Tuning a nanobody against a RelE/ParE family toxin

The surface this nanobody covers has two parts: an exposed strand near the target's N-terminus, and a neighbouring helical face that mixes hydrophobic and polar side chains. The target is a type II toxin-antitoxin system RelE/ParE family toxin from Chitinophagaceae.

Target sequence: MAYRLIILKAAADDTTEAYNYYEDIQPGLGDRFLAELLVRFNEISRHPQYYGFIDEQHIIRDVKLKSFPYLVVYEIESEAVVIYSVHCAYRNPDKRIRK

Starting nanobody: QVQLVESGGGSVQAGGSLRLSCAASGNISSDYPVGWFRQAPGKEREGVAALDQDRNLYYYADSVKGRFTVSLDNAKNTVYLQMNSLKPEDTALYYCAAFKGPGGLLRFYNGDEIYWGQGTQVTVSA

Numbering runs sequentially along each chain, with no antibody scheme. At the start, the binder's CDR2 pairs with the strand, Asn56 and Tyr58 making backbone hydrogen bonds to target Leu5 and Ile7. In CDR3, Leu106 and Arg107 lie against the helices.

All structures and effects on binding here are computed predictions, not measurements. Each variant is built on and compared with the template, meaning the best design so far.

1. P102L, R107K and Y109L together are predicted to be helpful. Binder Leu102 rests on target Asp31, which proline only grazed, and Lys107 keeps the packing on target Tyr19 and Leu34 while adding a hydrogen bond to Tyr19. Leu109 gives up the tyrosine's contact with target Lys9. The credit cannot be divided, and all three mutations enter the template.

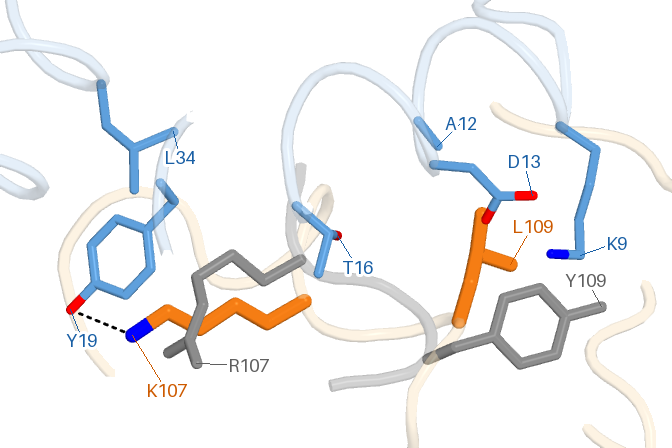
R107K and Y109L near target Lys9, Tyr19 and Leu34, with old side chains gray, new ones orange and target residues blue. Dashes in these pictures mark polar contacts in a single prediction; only those that persist from model to model count as bonds in the text.

2. R55Y, L57W and K107V are predicted to be very harmful. The binder can no longer be placed reliably. Its Leu57 had fitted against target Leu5, Ile7 and Phe41, where tryptophan may be too bulky, and valine cannot reproduce the lysine's hydrogen bond.

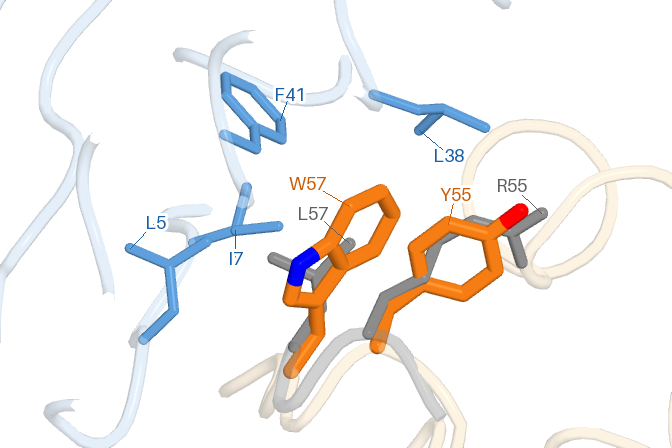
L57W and R55Y with target Leu5, Ile7, Leu38 and Phe41.

3. Pairing R55Y with K107R is predicted to be helpful, and both are kept. Binder Arg107 still lies on target Tyr19 and Leu34, so the lost hydrogen bond seems dispensable. Tyr55 meets target Leu38 as arginine did, and an uncharged ring plausibly suits that greasy neighbour better.

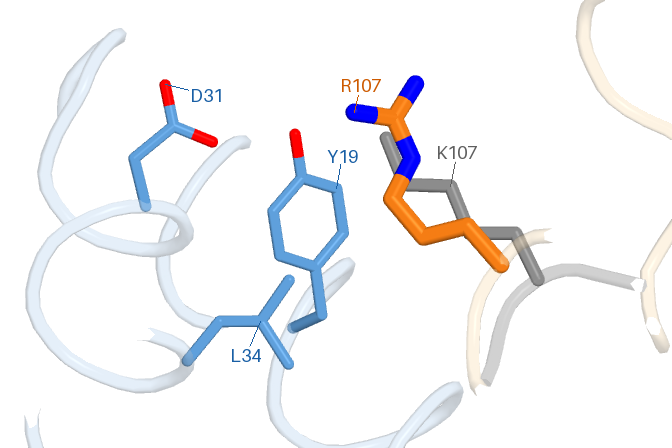
K107R beside target Tyr19, Asp31 and Leu34.

4. For Y55W, L102Y and L106I, the predicted effect is harmful. Binder Trp55 adds target Asn42, Tyr102 moves from target Asp31 to Leu34 and Ala35, and Ile106 touches more of the hydrophobic face. Framework Lys65 even gains a salt bridge to target Glu77. However, binder Asn110 loses its hydrogen bond to target Thr16, which may signal a less well seated CDR3.

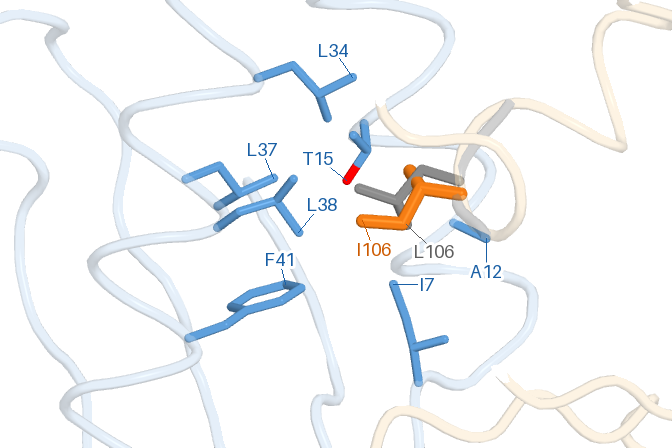
L106I among target Ile7, Thr15, Leu34, Leu38 and Phe41.

5. Y58K, R107S and N110I are predicted to be severely harmful, leaving no trustworthy bound model. Lysine brings a positive charge to where binder Tyr58 lay on target Arg4, which could be repulsive. The other mutations remove side chains that engaged target Tyr19, Leu34 and Thr16.

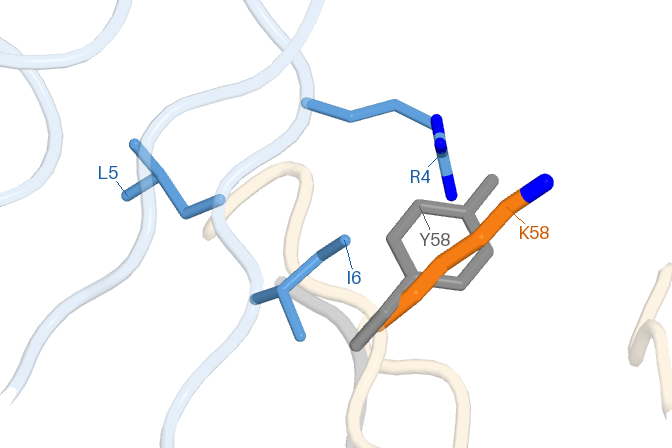
Y58K laid onto the template's pose, with target Arg4, Leu5 and Ile6.

6. Y55F plus L106I comes out as harmful in the prediction. Binder Phe55 retains target Leu38, while Ile106 trades target Phe41 for Leu34, and the bond from binder Asn110 to target Thr16 disappears again. Isoleucine branches closer to the backbone than leucine and may nudge the loop.

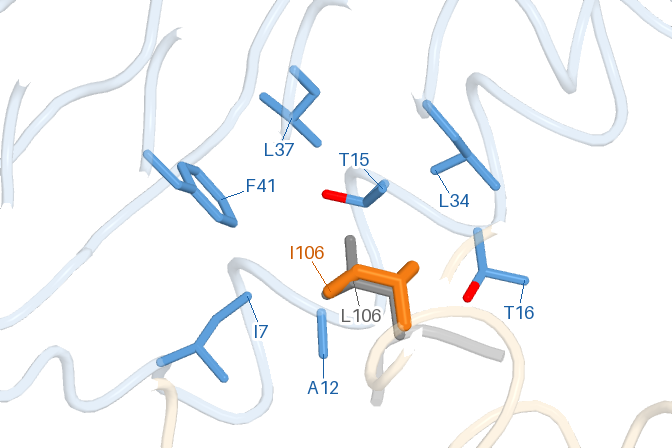
L106I with target Thr15, Thr16, Leu34 and Phe41.

7. Y58W, G103N and L106S are predicted to be very harmful. No convincing complex forms. Serine withdraws the hydrophobic bulk that binder Leu106 set against target Thr15 and Phe41, though the larger residues at binder positions 58 and 103 could also interfere.

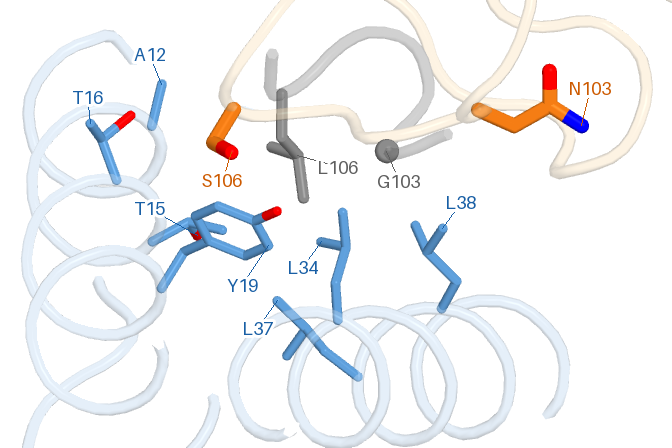
L106S and G103N near target Thr15, Tyr19 and Leu34.

8. Combining Y55R, L57I and F99L is predicted to be strongly harmful, and the binder's placement becomes uncertain. The ring on target Leu38 goes, and the side chain facing target Leu5, Ile7 and Phe41 changes shape. Binder Phe99 had no consistent target contact, so any effect there is probably on CDR3's own structure.

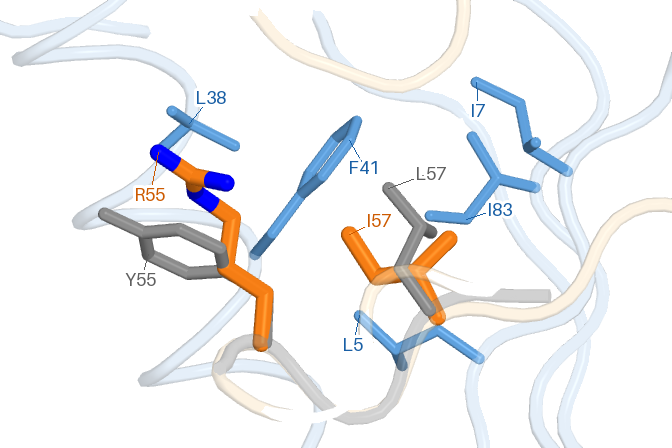
L57I and Y55R laid onto the template's pose, with target Leu5, Ile7, Leu38 and Phe41.

9. Y55H, L57I and L102V are predicted to be harmful. Binder His55 and Ile57 keep their predecessors' partners, while the shorter Val102 lets go of target Asp31. These small differences do not clearly explain the result.

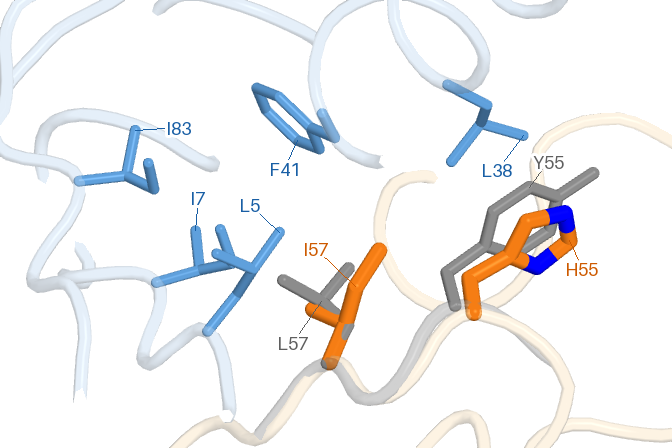
L57I and Y55H beside target Leu5, Ile7, Leu38 and Phe41.

10. With N56D, Y58F and L106F, the predicted effect is very harmful. Strand pairing survives, but binder Asp56 loses the hydrogen bond to the backbone of target Tyr3, perhaps because aspartate lacks asparagine's donor group. Phe58 stays on target Arg4 and adds Ile6. Phe106 leaves target Phe41 for Ile7 and Leu34, suggesting that the ring fits differently from leucine.

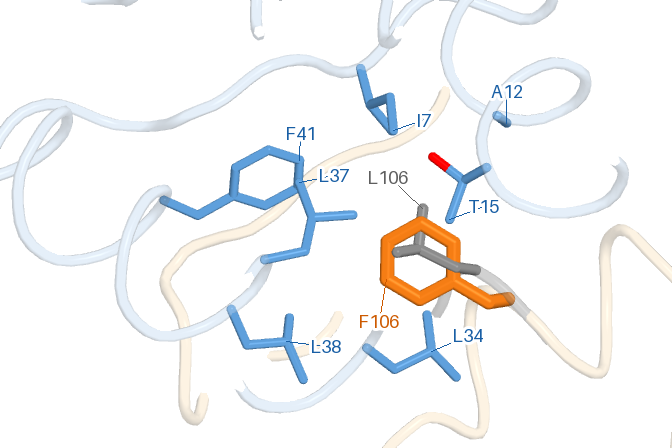
L106F among target Ile7, Thr15, Leu34 and Phe41.

11. Y55F and N56L are predicted to be harmless, with no real gain, so the template stays. Binder Leu56 loses the bond to target Tyr3 but touches Ala2 and still pairs with Leu5, while binder Leu106 picks up target Leu38. New packing may offset the lost bond. Phe55 again sits on target Leu38, and its apparent tolerance points toward L106I as the problem in variant 6.

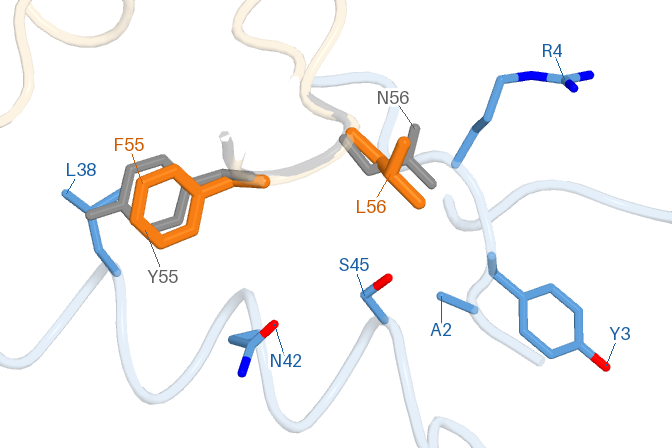
N56L and Y55F near target Ala2, Tyr3, Arg4 and Leu38.

12. Y59N with N110D is predicted to be highly harmful. Binder position 59 swaps a ring against target Lys9 for a small amide against Ile7, and Asp110 loses both packing and hydrogen bonding with target Thr16. Contacts gained elsewhere, including binder Arg107 on that threonine, apparently do not compensate.

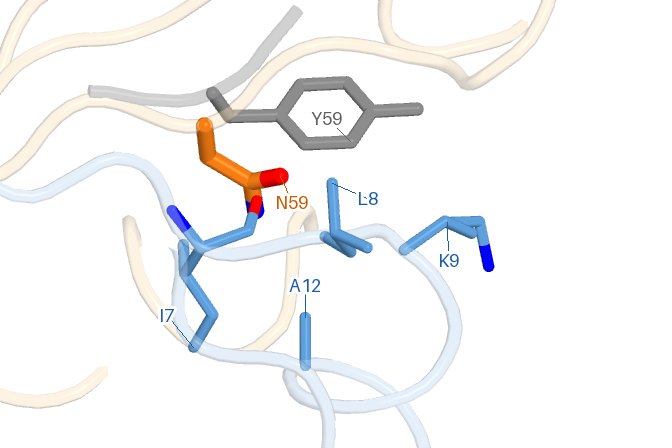
Y59N with target Ile7, Leu8 and Lys9.

13. Y58D and Y59Q are predicted to be very harmful, with no dependable binding geometry. The two binder tyrosines had lain against target Arg4 and Lys9. Aspartate might look a natural partner for arginine, but these long target side chains seem to prefer a broad surface to rest on.

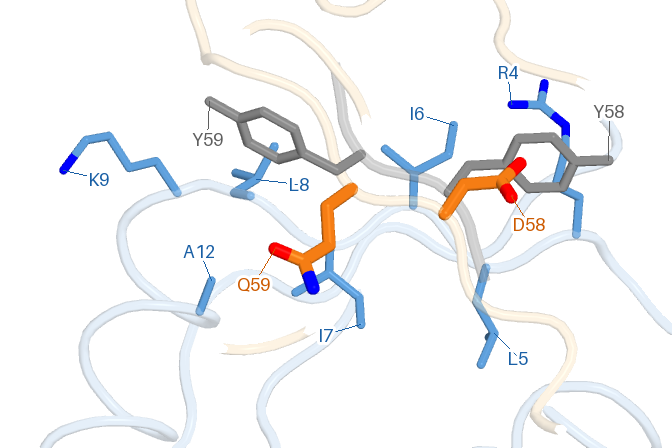
Y58D and Y59Q along target Arg4 to Lys9.

14. The set N56D, Y58N and Y59F is predicted to be severely harmful. The binder shifts: Asp56 leaves the strand for a salt bridge with target Arg46, Asn58 pairs only with target Leu5, and Phe59 moves onto target Leu5, Ile7 and Phe41. Binder Arg107 also loses target Tyr19. The salt bridge looks a poor exchange for the original strand alignment.

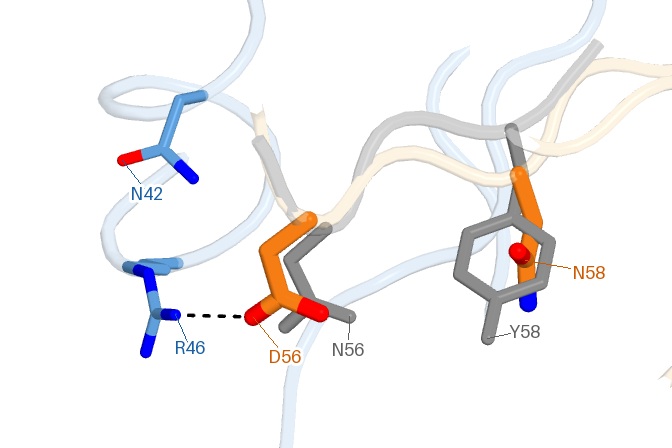
N56D and Y58N near target Asn42 and Arg46, with the old binder laid onto the new pose.

15. Y58I and L106V together are predicted to be very harmful. Binder Ile58 preserves the strand bonds and the contact with target Arg4. Val106 trades target Phe41 for Leu34 and gains a backbone hydrogen bond to target Thr16, as binder Asn110 loses its own bond there. Both side chains are smaller and beta-branched, so they may fill their sites less well.

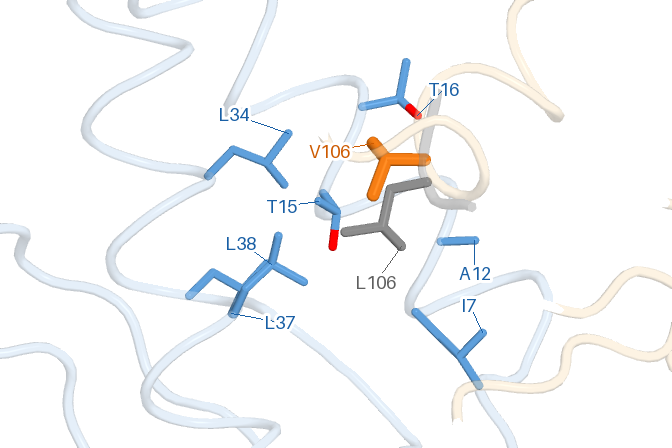
L106V beside target Thr15, Thr16 and Leu34.

16. L102P plus L105F is predicted to be helpful, and both join the template. Neither residue does more than brush the target, but their neighbours rearrange. Binder Leu106 now hydrogen-bonds through its backbone to target Thr16, and Phe108 packs on that threonine as Asn110 leaves it. The benefit probably comes indirectly, through the shape of CDR3.

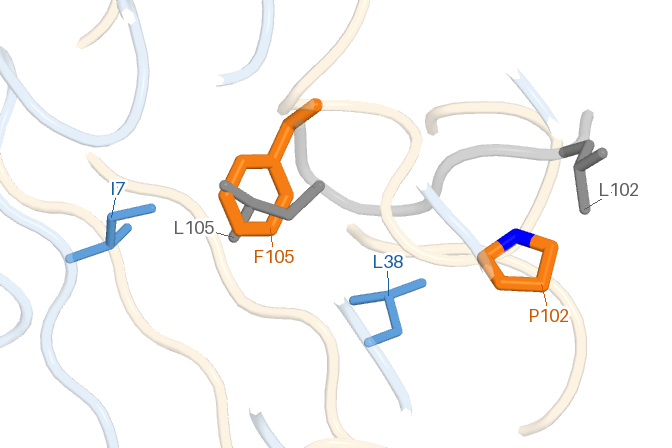
L102P and L105F near target Ile7 and Leu38, with the old binder laid onto the new pose.

17. L57F, Y58F and F108L are predicted to be strongly harmful. Binder Phe57 exchanges target Ile7 for Leu38, the pose moves, and Asn56 loses its bond to target Tyr3, although Phe58 stays paired with the strand. Leu108 drops the ring's contacts with target Thr16 and Asn20, so both loops may suffer.

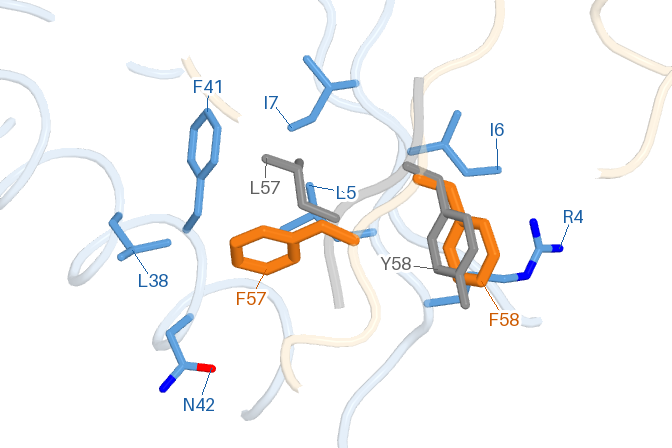
Y58F and L57F with target Arg4, Leu5, Ile7, Leu38 and Phe41.

18. For L57I, Y58T and G103S, the predicted effect is very harmful, and no reliable pose emerges. Two adjacent binder residues on the target strand change shape at once. Serine may also restrict CDR3 where glycine skimmed target Leu34 and Leu38.

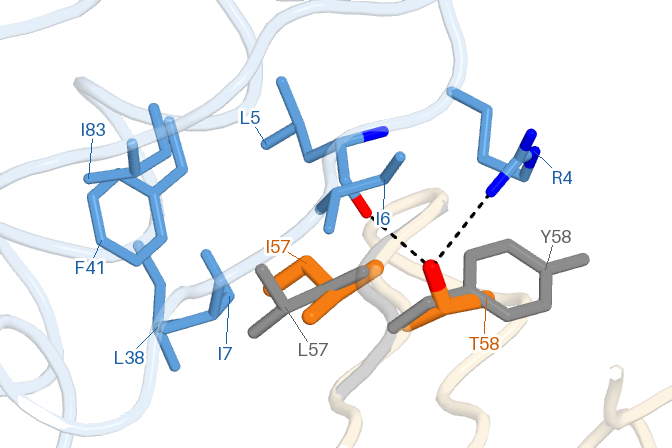
Y58T and L57I near target Arg4, Leu5, Ile7 and Phe41.

19. Y58V with R107I is predicted to be harmful. Binder Val58 keeps the strand bonds and touches target Arg4 and Ile6, while Ile107 holds target Tyr19 but loses Leu34. Next door, binder Leu106 loses target Ala12, Leu34 and its bond to the Thr16 backbone, suggesting a loosened CDR3.

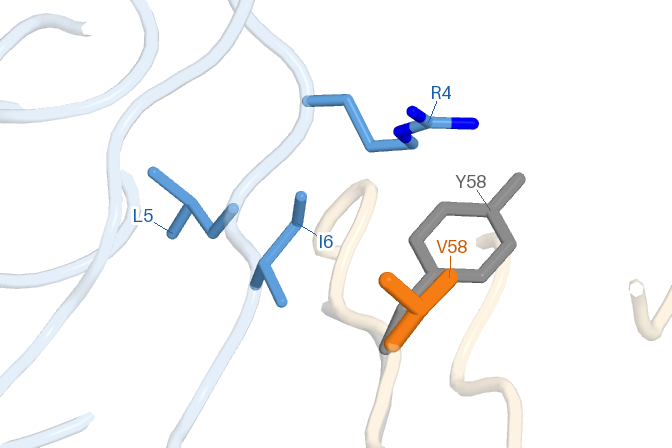
Y58V beside target Arg4, Leu5 and Ile6.

The best design overall is variant 16, which is predicted to be far better than the start. Positions 102 and 107 have returned to their original residues, leaving R55Y, L105F and Y109L as the net mutations, and the modelled interface is confident.

Final nanobody: QVQLVESGGGSVQAGGSLRLSCAASGNISSDYPVGWFRQAPGKEREGVAALDQDYNLYYYADSVKGRFTVSLDNAKNTVYLQMNSLKPEDTALYYCAAFKGPGGFLRFLNGDEIYWGQGTQVTVSA

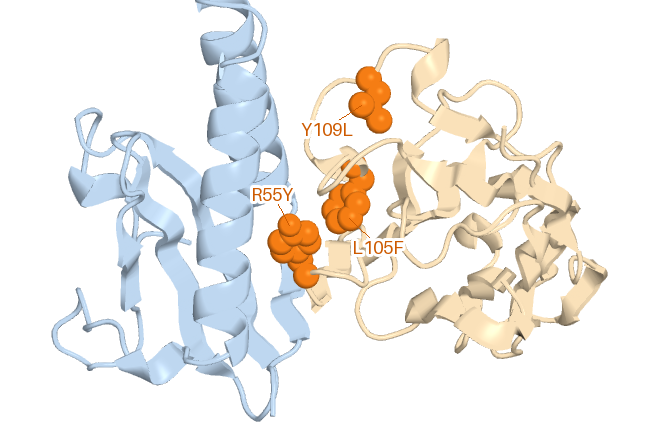
The whole final complex, with the target pale blue, the binder pale orange and side chains that differ from the start as orange spheres.

So what does this target want? Every variant carries several mutations, so preferences at single positions are inferences. Along the strand, the predictions favor CDR2 backbone pairing with target Leu5 and Ile7, with binder Leu57 against those residues and target Phe41. They also favor tyrosines at binder positions 58 and 59, over target Arg4 and Lys9, and tyrosine or phenylalanine at 55, on target Leu38. Binder position 56 accepts asparagine or leucine.

On the helices, the predictions favor binder Leu106 against target Ala12, Thr15 and Leu34, with its backbone bonded to Thr16. Beside it belong a long arginine or lysine at 107, on target Tyr19, and Phe108, on target Thr16 and Asn20. Binder Pro102 and Phe105 appear to support that arrangement.

The predictions disfavor every combination tried that replaces binder Leu57, Tyr58 or Leu106, even conservatively, as well as those with aspartate at 56 or 110 or polar amides at 59. They also give little reason to chase extra contacts or salt bridges at the expense of strand pairing or the seating of CDR3.